The binder covered a patch of strands and loops on a zinc-binding Pro-Ala-Ala-Arg (PAAR) domain protein from Burkholderiaceae, involved in type VI secretion. The strands presented alanine, isoleucine and leucine side chains, while the loops mixed methionine, tyrosine and proline with polar and charged groups.

Target sequence: MHRKMIVQGDKTTKNGVVTTGDPTMTCGGKPLAFVGAEVSCPACNSTGKIANVMPYMPMTFCGGKQVALEDDICLCKCDPAPKLIASQSDMVMTM

Starting design, a 94-residue minibinder: SSNGGFSPKQIAQYKGLAIDTLKQIIKMAGGPEKEIKKAAKEALKEAKKAKTRDDVVKVLDKFLKETKEEVEKTKNSFVKNFWEQIKNLYDFLS

Predicted starting complex, target first:
Amino acid sequence: MHRKMIVQGDKTTKNGVVTTGDPTMTCGGKPLAFVGAEVSCPACNSTGKIANVMPYMPMTFCGGKQVALEDDICLCKCDPAPKLIASQSDMVMTM
Amino acid sequence: SSNGGFSPKQIAQYKGLAIDTLKQIIKMAGGPEKEIKKAAKEALKEAKKAKTRDDVVKVLDKFLKETKEEVEKTKNSFVKNFWEQIKNLYDFLS
């Protein structure tokens, strides 16, 4: 089972945009996102944060940031919480 | 209301997220993180009993307060990261 990693600029199921990433680690020129990275959510007019949902493995990068994965959720005012959509398939977490 | 404007489905989702995150903290806490591991196990027991948003918030608040100093000192980045996920969830719910 593979879950694709999320990068800055990736969207959510409610047209949210991941606005935070770590520019020191990129995939296709886009900074890798992480747990707690910010998401601008126009559907509920709030800024959310990425949270991991199972299944995943602990995997950190650059200063202990946990990788964000496709189908992770955005903690924002939306009900249900939006899911993250990956734009790339080169960097994945295998479970 | 008892759920602070969150639906019962939202509370179940966020309770599940808290439970899963606490399990990861327990898994990743080693010998240096004995007190964090103990606190996470107690929080996990209480989270499984939680029914309302207020229940979940109380469990997370106690966990965060009991563990903050040890988490600030640890070099275990997995424990730090998932502790921050609990904090973000607490801030979001409270």
């Amino acid at each position: 089972m593979h879950r694709k990693m999320i990068v800055q600029g990736d969207k959510t199921t409610k047209n949210g945009v991941v606005t935070t990433g770590d520019p020191t680690m990129t995939c296709g020129g886009k900074p890798l996102a992480f747990v707690g990275a910010e998401v601008s959510c126009p559907a509920c007019n709030s800024t959310g944060k990425i949270a991991n949902v199972m299944p995943y493995m602990p995997m950190t990068f650059c200063g202990g940031k946990q990788v964000a994965l496709e189908d992770d959720i955005c903690l924002c005012k939306c009900d249900p919480a939006p899911k993250l959509i990956a734009s790339q398939s080169d960097m994945v977490m295998t479970m | 209301s008892s759920n602070g404007g969150f639906s019962p489905k939202q509370i179940a989702q966020y309770k599940g997220l808290a439970i899963d995150t606490l399990k990861q903290i327990i898994k990743m806490a080693g010998g240096p993180e004995k007190e964090i591991k103990k606190a996470a196990k107690e929080a996990l027991k209480e989270a499984k009993k939680a029914k309302t948003r207020d229940d979940v918030v109380k469990v997370l608040d106690k966990f965060l307060k009991e563990t903050k100093e040890e988490v600030e000192k640890t070099k275990n980045s997995f424990v730090k990261n998932f502790w921050e996920q609990i904090k973000n969830l607490y801030d979001f719910l409270s």

All structures and judgments about binding came from computation, not measurement. Helices 1 and 4 of the binder faced the target, along with Ser7 in the loop before helix 1. Each mutant was built from and compared with the working design, the best one up to that point.

## Mutant 1: L17D

L17D, in helix 1, was expected to reduce affinity sharply. Leu17 had rested against target Ala51, and with aspartate the binder could not be placed reliably. A carboxylate was probably costly to bury beside this nonpolar strand residue. The starting design was retained.

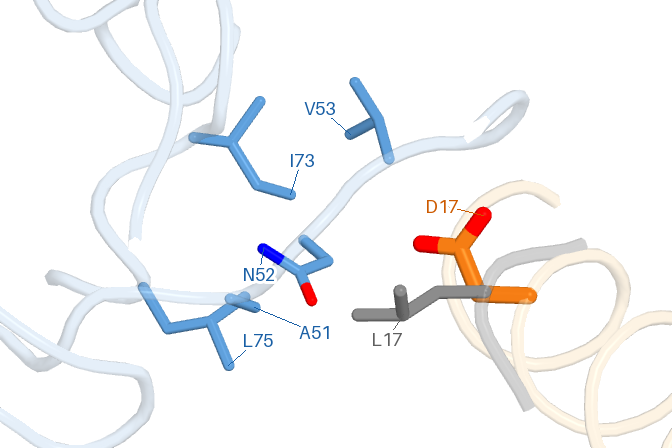
L17D near target Ala51, Ile73 and Leu75, with the old side chain in gray, the new one in orange and target residues in blue. Here and below, any dashes link polar atoms that lie close in one sampled model; the discussion ignores those that don't recur across predictions.

## Mutant 2: F82Y

In helix 4, F82Y was computed to be favorable and entered the working design. Phe82 had touched target Tyr56 and Pro58; tyrosine kept Tyr56 and exchanged Pro58 for Gln66. Binder Gln85 also gained packing against target Asn52. The benefit may have come from a better local fit, since the added hydroxyl showed no hydrogen bond to the target in this model.

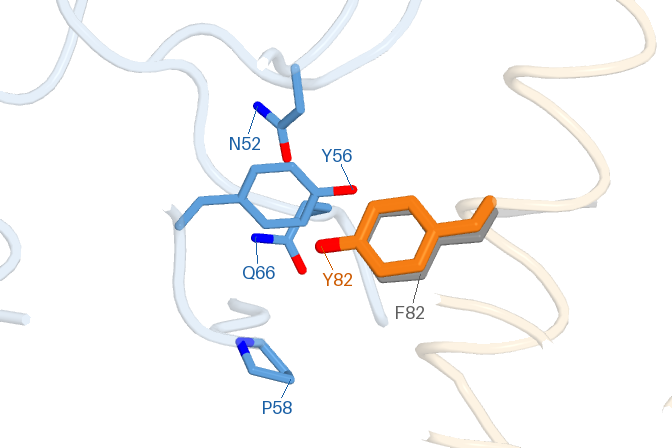
F82Y with target Asn52, Tyr56, Pro58 and Gln66.

## Mutant 3: N81K

N81K left predicted affinity about the same and was not kept. Lysine preserved this helix 4 position's hydrogen bond to the backbone of target Gly64, but lay against Pro58 and Thr60 instead of Gln66. Binder Tyr82 gained a hydrogen bond to the target backbone at Tyr56 as binder Gln85 lost its own at Asn52, so gains and losses may have cancelled.

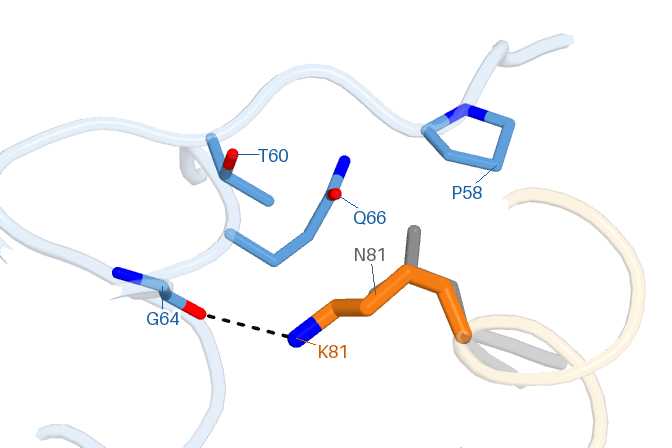
N81K with target Pro58, Thr60, Gly64 and Gln66, the old binder overlaid on the new pose.

## Mutant 4: Q13W

The helix 1 change Q13W was computed to be neutral and was set aside. Gln13 had hydrogen-bonded to the backbone of target Ala81, whereas tryptophan leaned on target Ile73. Binder Asn81 and Tyr82 gained hydrogen bonds, but binder Ser7 lost its bond to target Asp79, apparently an even trade.

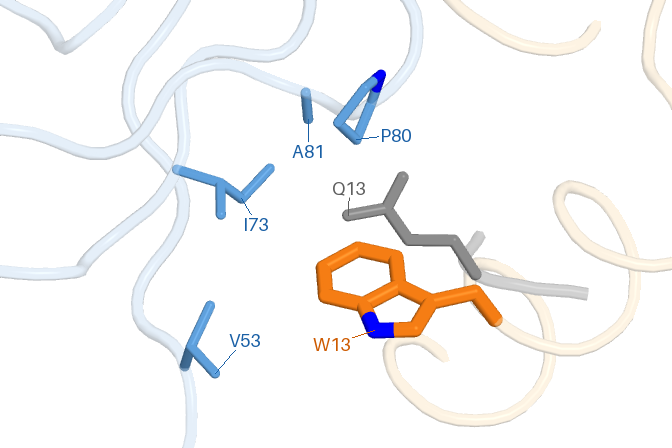
Q13W with target Val53, Ile73, Pro80 and Ala81.

## Mutant 5: Y82H and Q85N

Together, Y82H and Q85N were computed to be strongly unfavorable. His82 hydrogen-bonded to target Tyr56 but gave up Gln66. Binder Gln85 had fitted against target Val35, Ala51 and Asn52 and bonded to the Asn52 backbone; asparagine, one methylene shorter, only grazed them. Lost reach was a plausible cause, although neither change was tested alone and both were dropped.

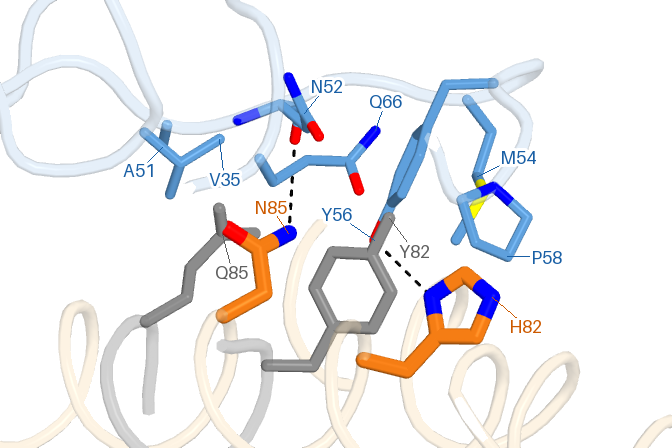
Y82H and Q85N with target Val35, Ala51, Asn52, Tyr56 and Gln66.

## Mutant 6: N88S

N88S was expected to reduce affinity and was discarded. Asn88, in helix 4, had lain against Lys49 on a target strand. Serine remained polar but hardly reached that lysine, suggesting that side-chain length mattered here.

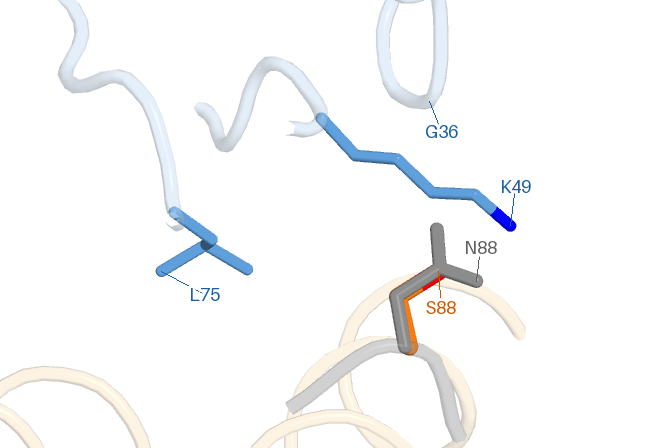
N88S with target Gly36, Lys49 and Leu75.

## Mutant 7: L17R

L17R was computed to be unfavorable, so leucine stayed. In the working design, Leu17 only brushed target Ala51, Asn52, Val53, Ile73 and Leu75. Arginine hydrogen-bonded to the Asn52 backbone, while binder Gln85 lost its own bond there and its contact with target Val35. The long, charged side chain may have displaced a better-placed neighbor.

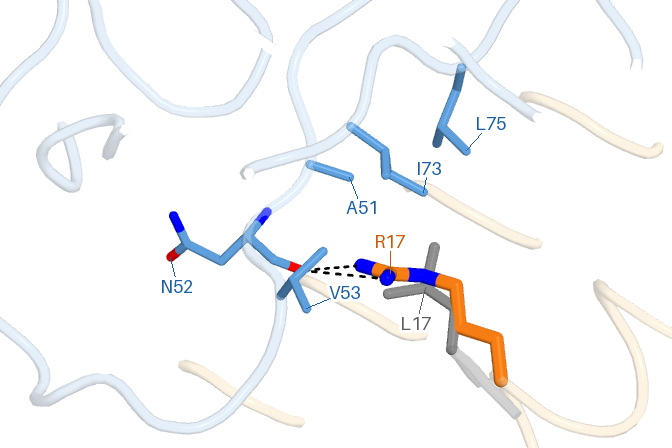
L17R with target Ala51, Asn52 and Val53.

## Mutant 8: L17P

A large reduction in affinity was expected from L17P, which was rejected. No dependable binding pose emerged to compare with the light contacts of leucine. Proline lacks the backbone NH needed for helical hydrogen bonding and probably distorted helix 1.

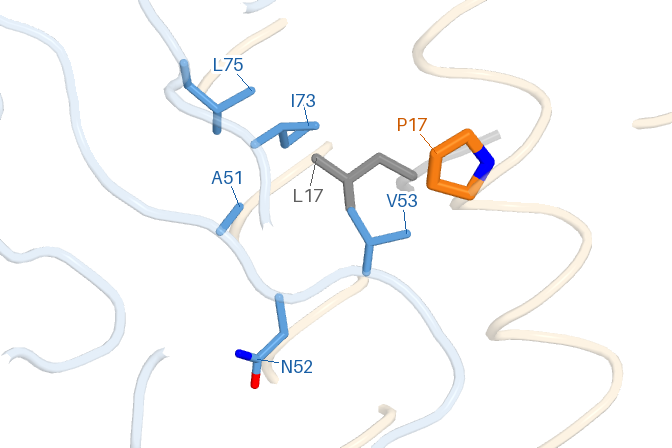
L17P with target Ala51, Ile73 and Leu75.

## Mutant 9: L89R

L89R, in helix 4, was computed to be highly unfavorable and was not adopted. Leu89 had made only glancing contact with target Leu75. Arginine bonded to the backbone of target Asn52, and binder Gln85 again lost that bond and its contact with target Val35. As at binder position 17, arginine appeared to compete with Gln85 while bringing charge near nonpolar residues.

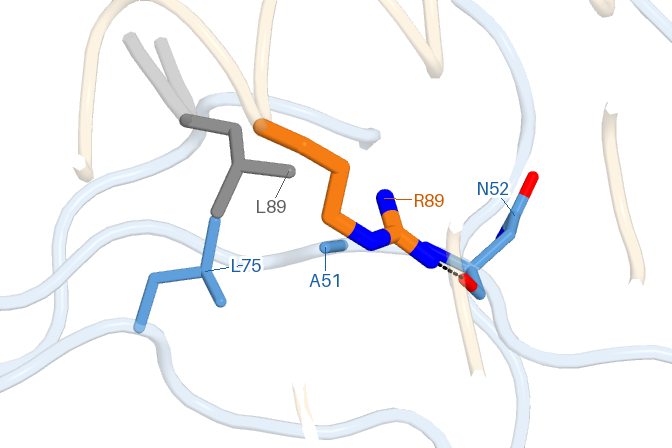
L89R with target Ala51, Asn52 and Leu75.

## Mutant 10: L17F and M28N

The helix 1 pair L17F and M28N was expected to reduce affinity greatly, and neither was kept. Phe17 reached target Val53, but Asn28 lost the contact that methionine had made with target Pro58, and binder Gln85 came away from target Val35. Crowding by the ring or loss of the methionine could have been responsible; the two effects were not separated.

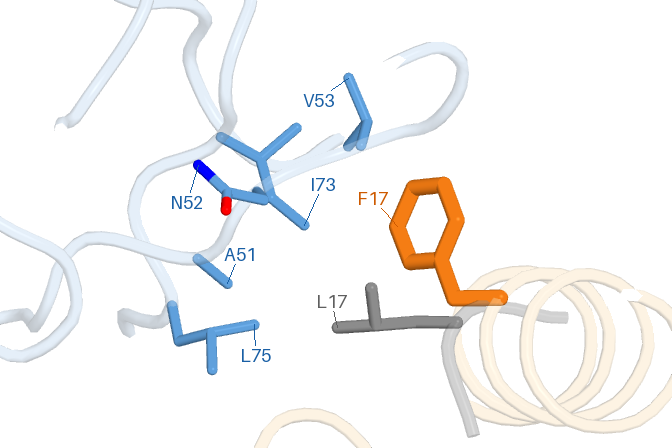
L17F with target Ala51, Val53 and Ile73.

## Mutant 11: S7L

The loop change S7L was computed to be unfavorable and was dropped. The Ser7 hydroxyl had hydrogen-bonded to target Asp79, which a leucine side chain cannot do. Binder Lys9 formed a salt bridge with that aspartate, but this apparently did not compensate.

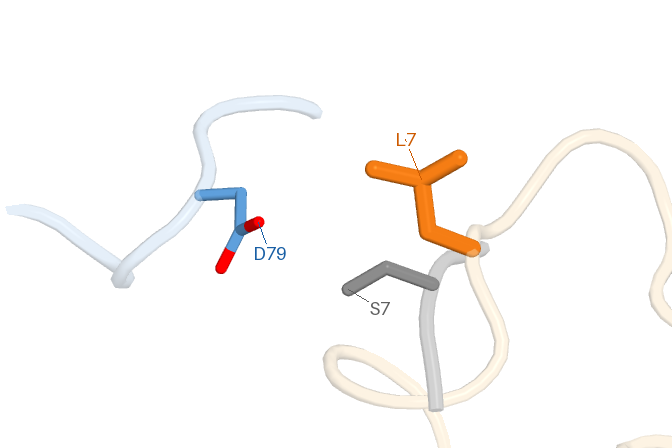
S7L with target Asp79.

## Mutant 12: D20E

D20E was expected to reduce affinity, leaving the working design unchanged. Asp20, in helix 1, had sat against target Met54, whereas glutamate scarcely met it. Because the charge was the same, the extra methylene probably spoiled the fit.

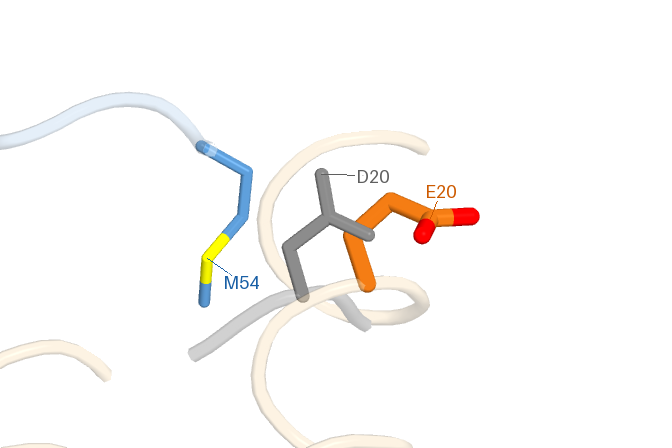
D20E with target Met54.

## Mutant 13: F92D

Near the end of helix 4, F92D was computed to be very unfavorable and was rejected. Phe92 had covered target Leu75 and Cys76. Aspartate left both and only skimmed target Lys49, and the binder shifted, rearranging its contacts around target Asp79. The ring had probably served as a hydrophobic anchor that a small, charged group could not replace.

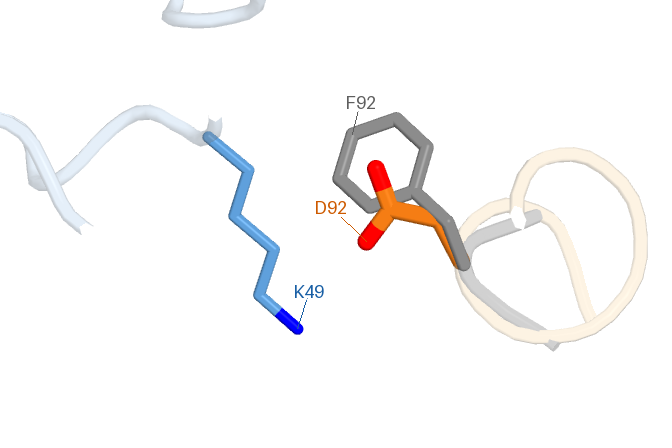
F92D with target Lys49, the old binder overlaid on the new pose.

## Mutant 14: Q13L

Q13L was expected to enhance affinity and joined F82Y in the working design. Leucine gave up the glutamine's hydrogen bond to the backbone of target Ala81 and made little contact in return, so the contacts did not explain the gain. Leucine's good helix propensity may have contributed.

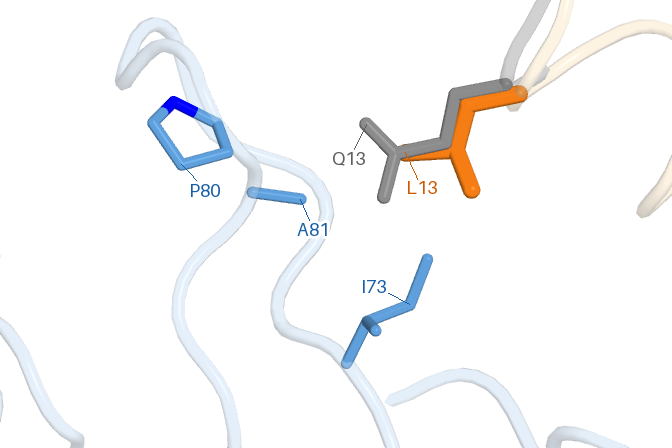
Q13L with target Ile73, Pro80 and Ala81.

## Mutant 15: F78Q

Predicted affinity was essentially unchanged by F78Q, which was not carried forward. Phe78, in helix 4, had spanned target Pro58, Met59 and Thr60, while glutamine retained only Pro58. The ring's wider coverage of this loop seemed to add little.

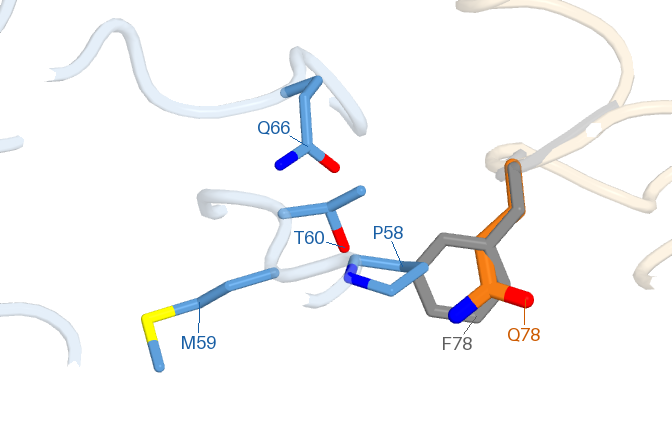
F78Q with target Pro58, Met59 and Thr60.

## Mutant 16: Q10H and F78V

Combining Q10H with F78V was computed to be neutral, and the working design stood. His10, in helix 1, kept the glutamine's contact with target Asp79, added a hydrogen bond to it and reached Pro80. Binder Val78 held only target Pro58, and binder Tyr14 traded packing on target Leu75 for hydrogen bonds. The two changes may have offset each other, or each may have mattered little.

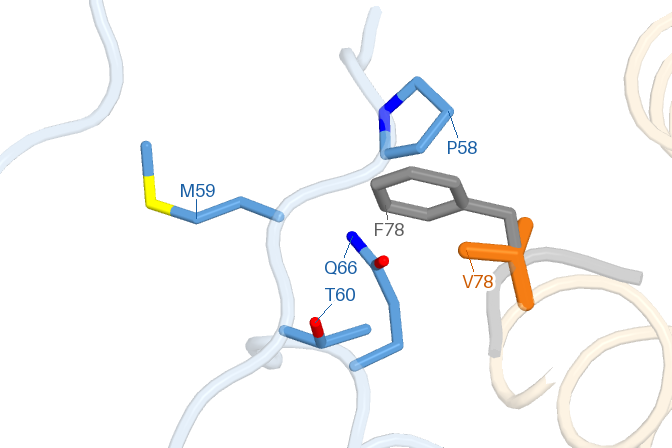
F78V with target Pro58, Met59 and Thr60.

## Mutant 17: P32E and Y82L

P32E with Y82L was expected to enhance affinity, and both entered the working design. Binder position 32, in a loop, had no stable target contact before or after. Binder Tyr82 had by now been hydrogen-bonding to target Asn52 and Gln66, and leucine kept only the packing against Tyr56. Binder Phe78 left target Thr60 and gained Tyr56 and Met57, while binder Ser77 took up Thr60. The smaller leucine may have let its neighbors settle, but an indirect effect of Glu32 could not be excluded.

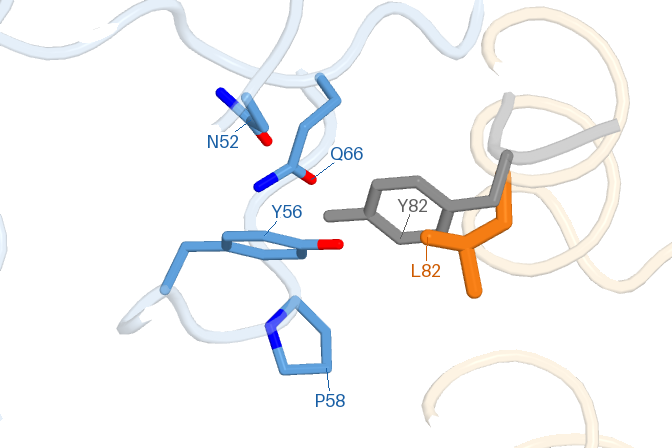
Y82L with target Asn52, Tyr56, Pro58 and Gln66.

## Mutant 18: N81Y and L82F

The adjacent changes N81Y and L82F were computed to be strongly unfavorable and were discarded. Asn81 had hydrogen-bonded to the backbone of target Gly64 and Gln66; tyrosine lost these bonds and lay on Pro58. Binder Phe82 added contacts with target Met54 and Pro58, but binder Gln24 and Phe78 lost target Tyr56. Lost hydrogen bonds and crowding by two rings were both plausible causes.

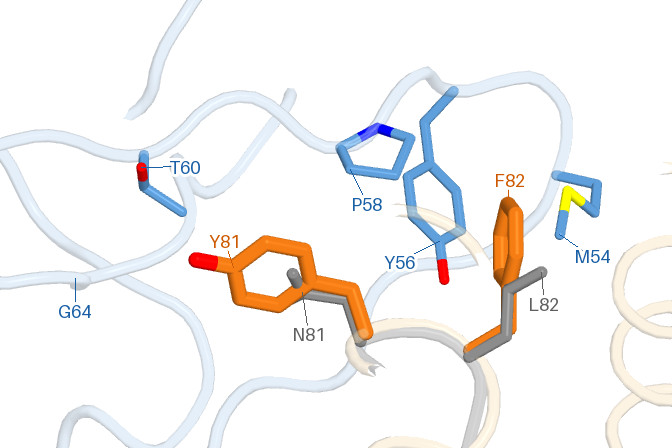
N81Y and L82F with target Met54, Tyr56, Pro58 and Gly64, the old binder overlaid on the new pose.

## The final design and the target's preferences

Mutant 17 was the best design overall. It differed from the start by Q13L, P32E and F82L, and was predicted to bind far better, with a confidently modelled interface.

Final sequence: SSNGGFSPKQIALYKGLAIDTLKQIIKMAGGEEKEIKKAAKEALKEAKKAKTRDDVVKVLDKFLKETKEEVEKTKNSFVKNLWEQIKNLYDFLS

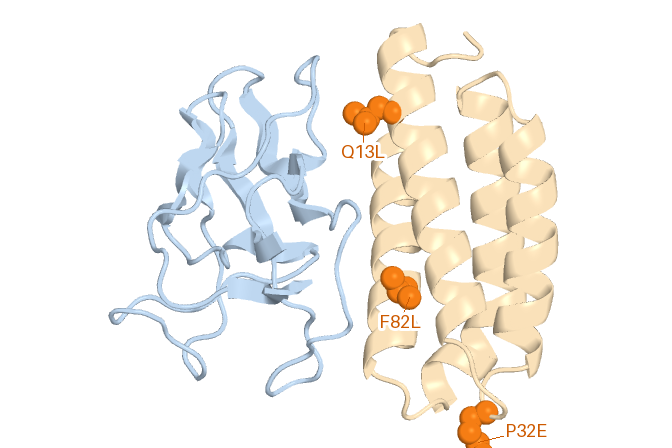
The final complex, with the target in pale blue, the binder in pale orange and the side chains changed by Q13L, P32E and F82L as orange spheres.

The predictions favored nonpolar side chains facing the target's strands: an aromatic ring at binder position 92 over target Leu75 and Cys76, and leucine at binder positions 17 and 89, even though their direct contacts were light. They also favored polar side chains of suitable length, namely binder Ser7 at target Asp79, binder Asp20 at target Met54 and binder Asn88 at target Lys49. Binder Asn81 and Gln85 appeared to secure the target's loop backbone, although the evidence came mainly from paired changes and neighboring effects, and lysine was tolerated at 81.

At binder position 82, beside target Tyr56, tyrosine was preferred to phenylalanine, and leucine together with Glu32 did better still. Binder position 13 favored leucine, and position 78 tolerated smaller residues. The predictions argued against charge at binder positions 17, 89 and 92, proline within helix 1, paired aromatic rings at 81 and 82, and changes that drew binder Gln85 away from target Val35.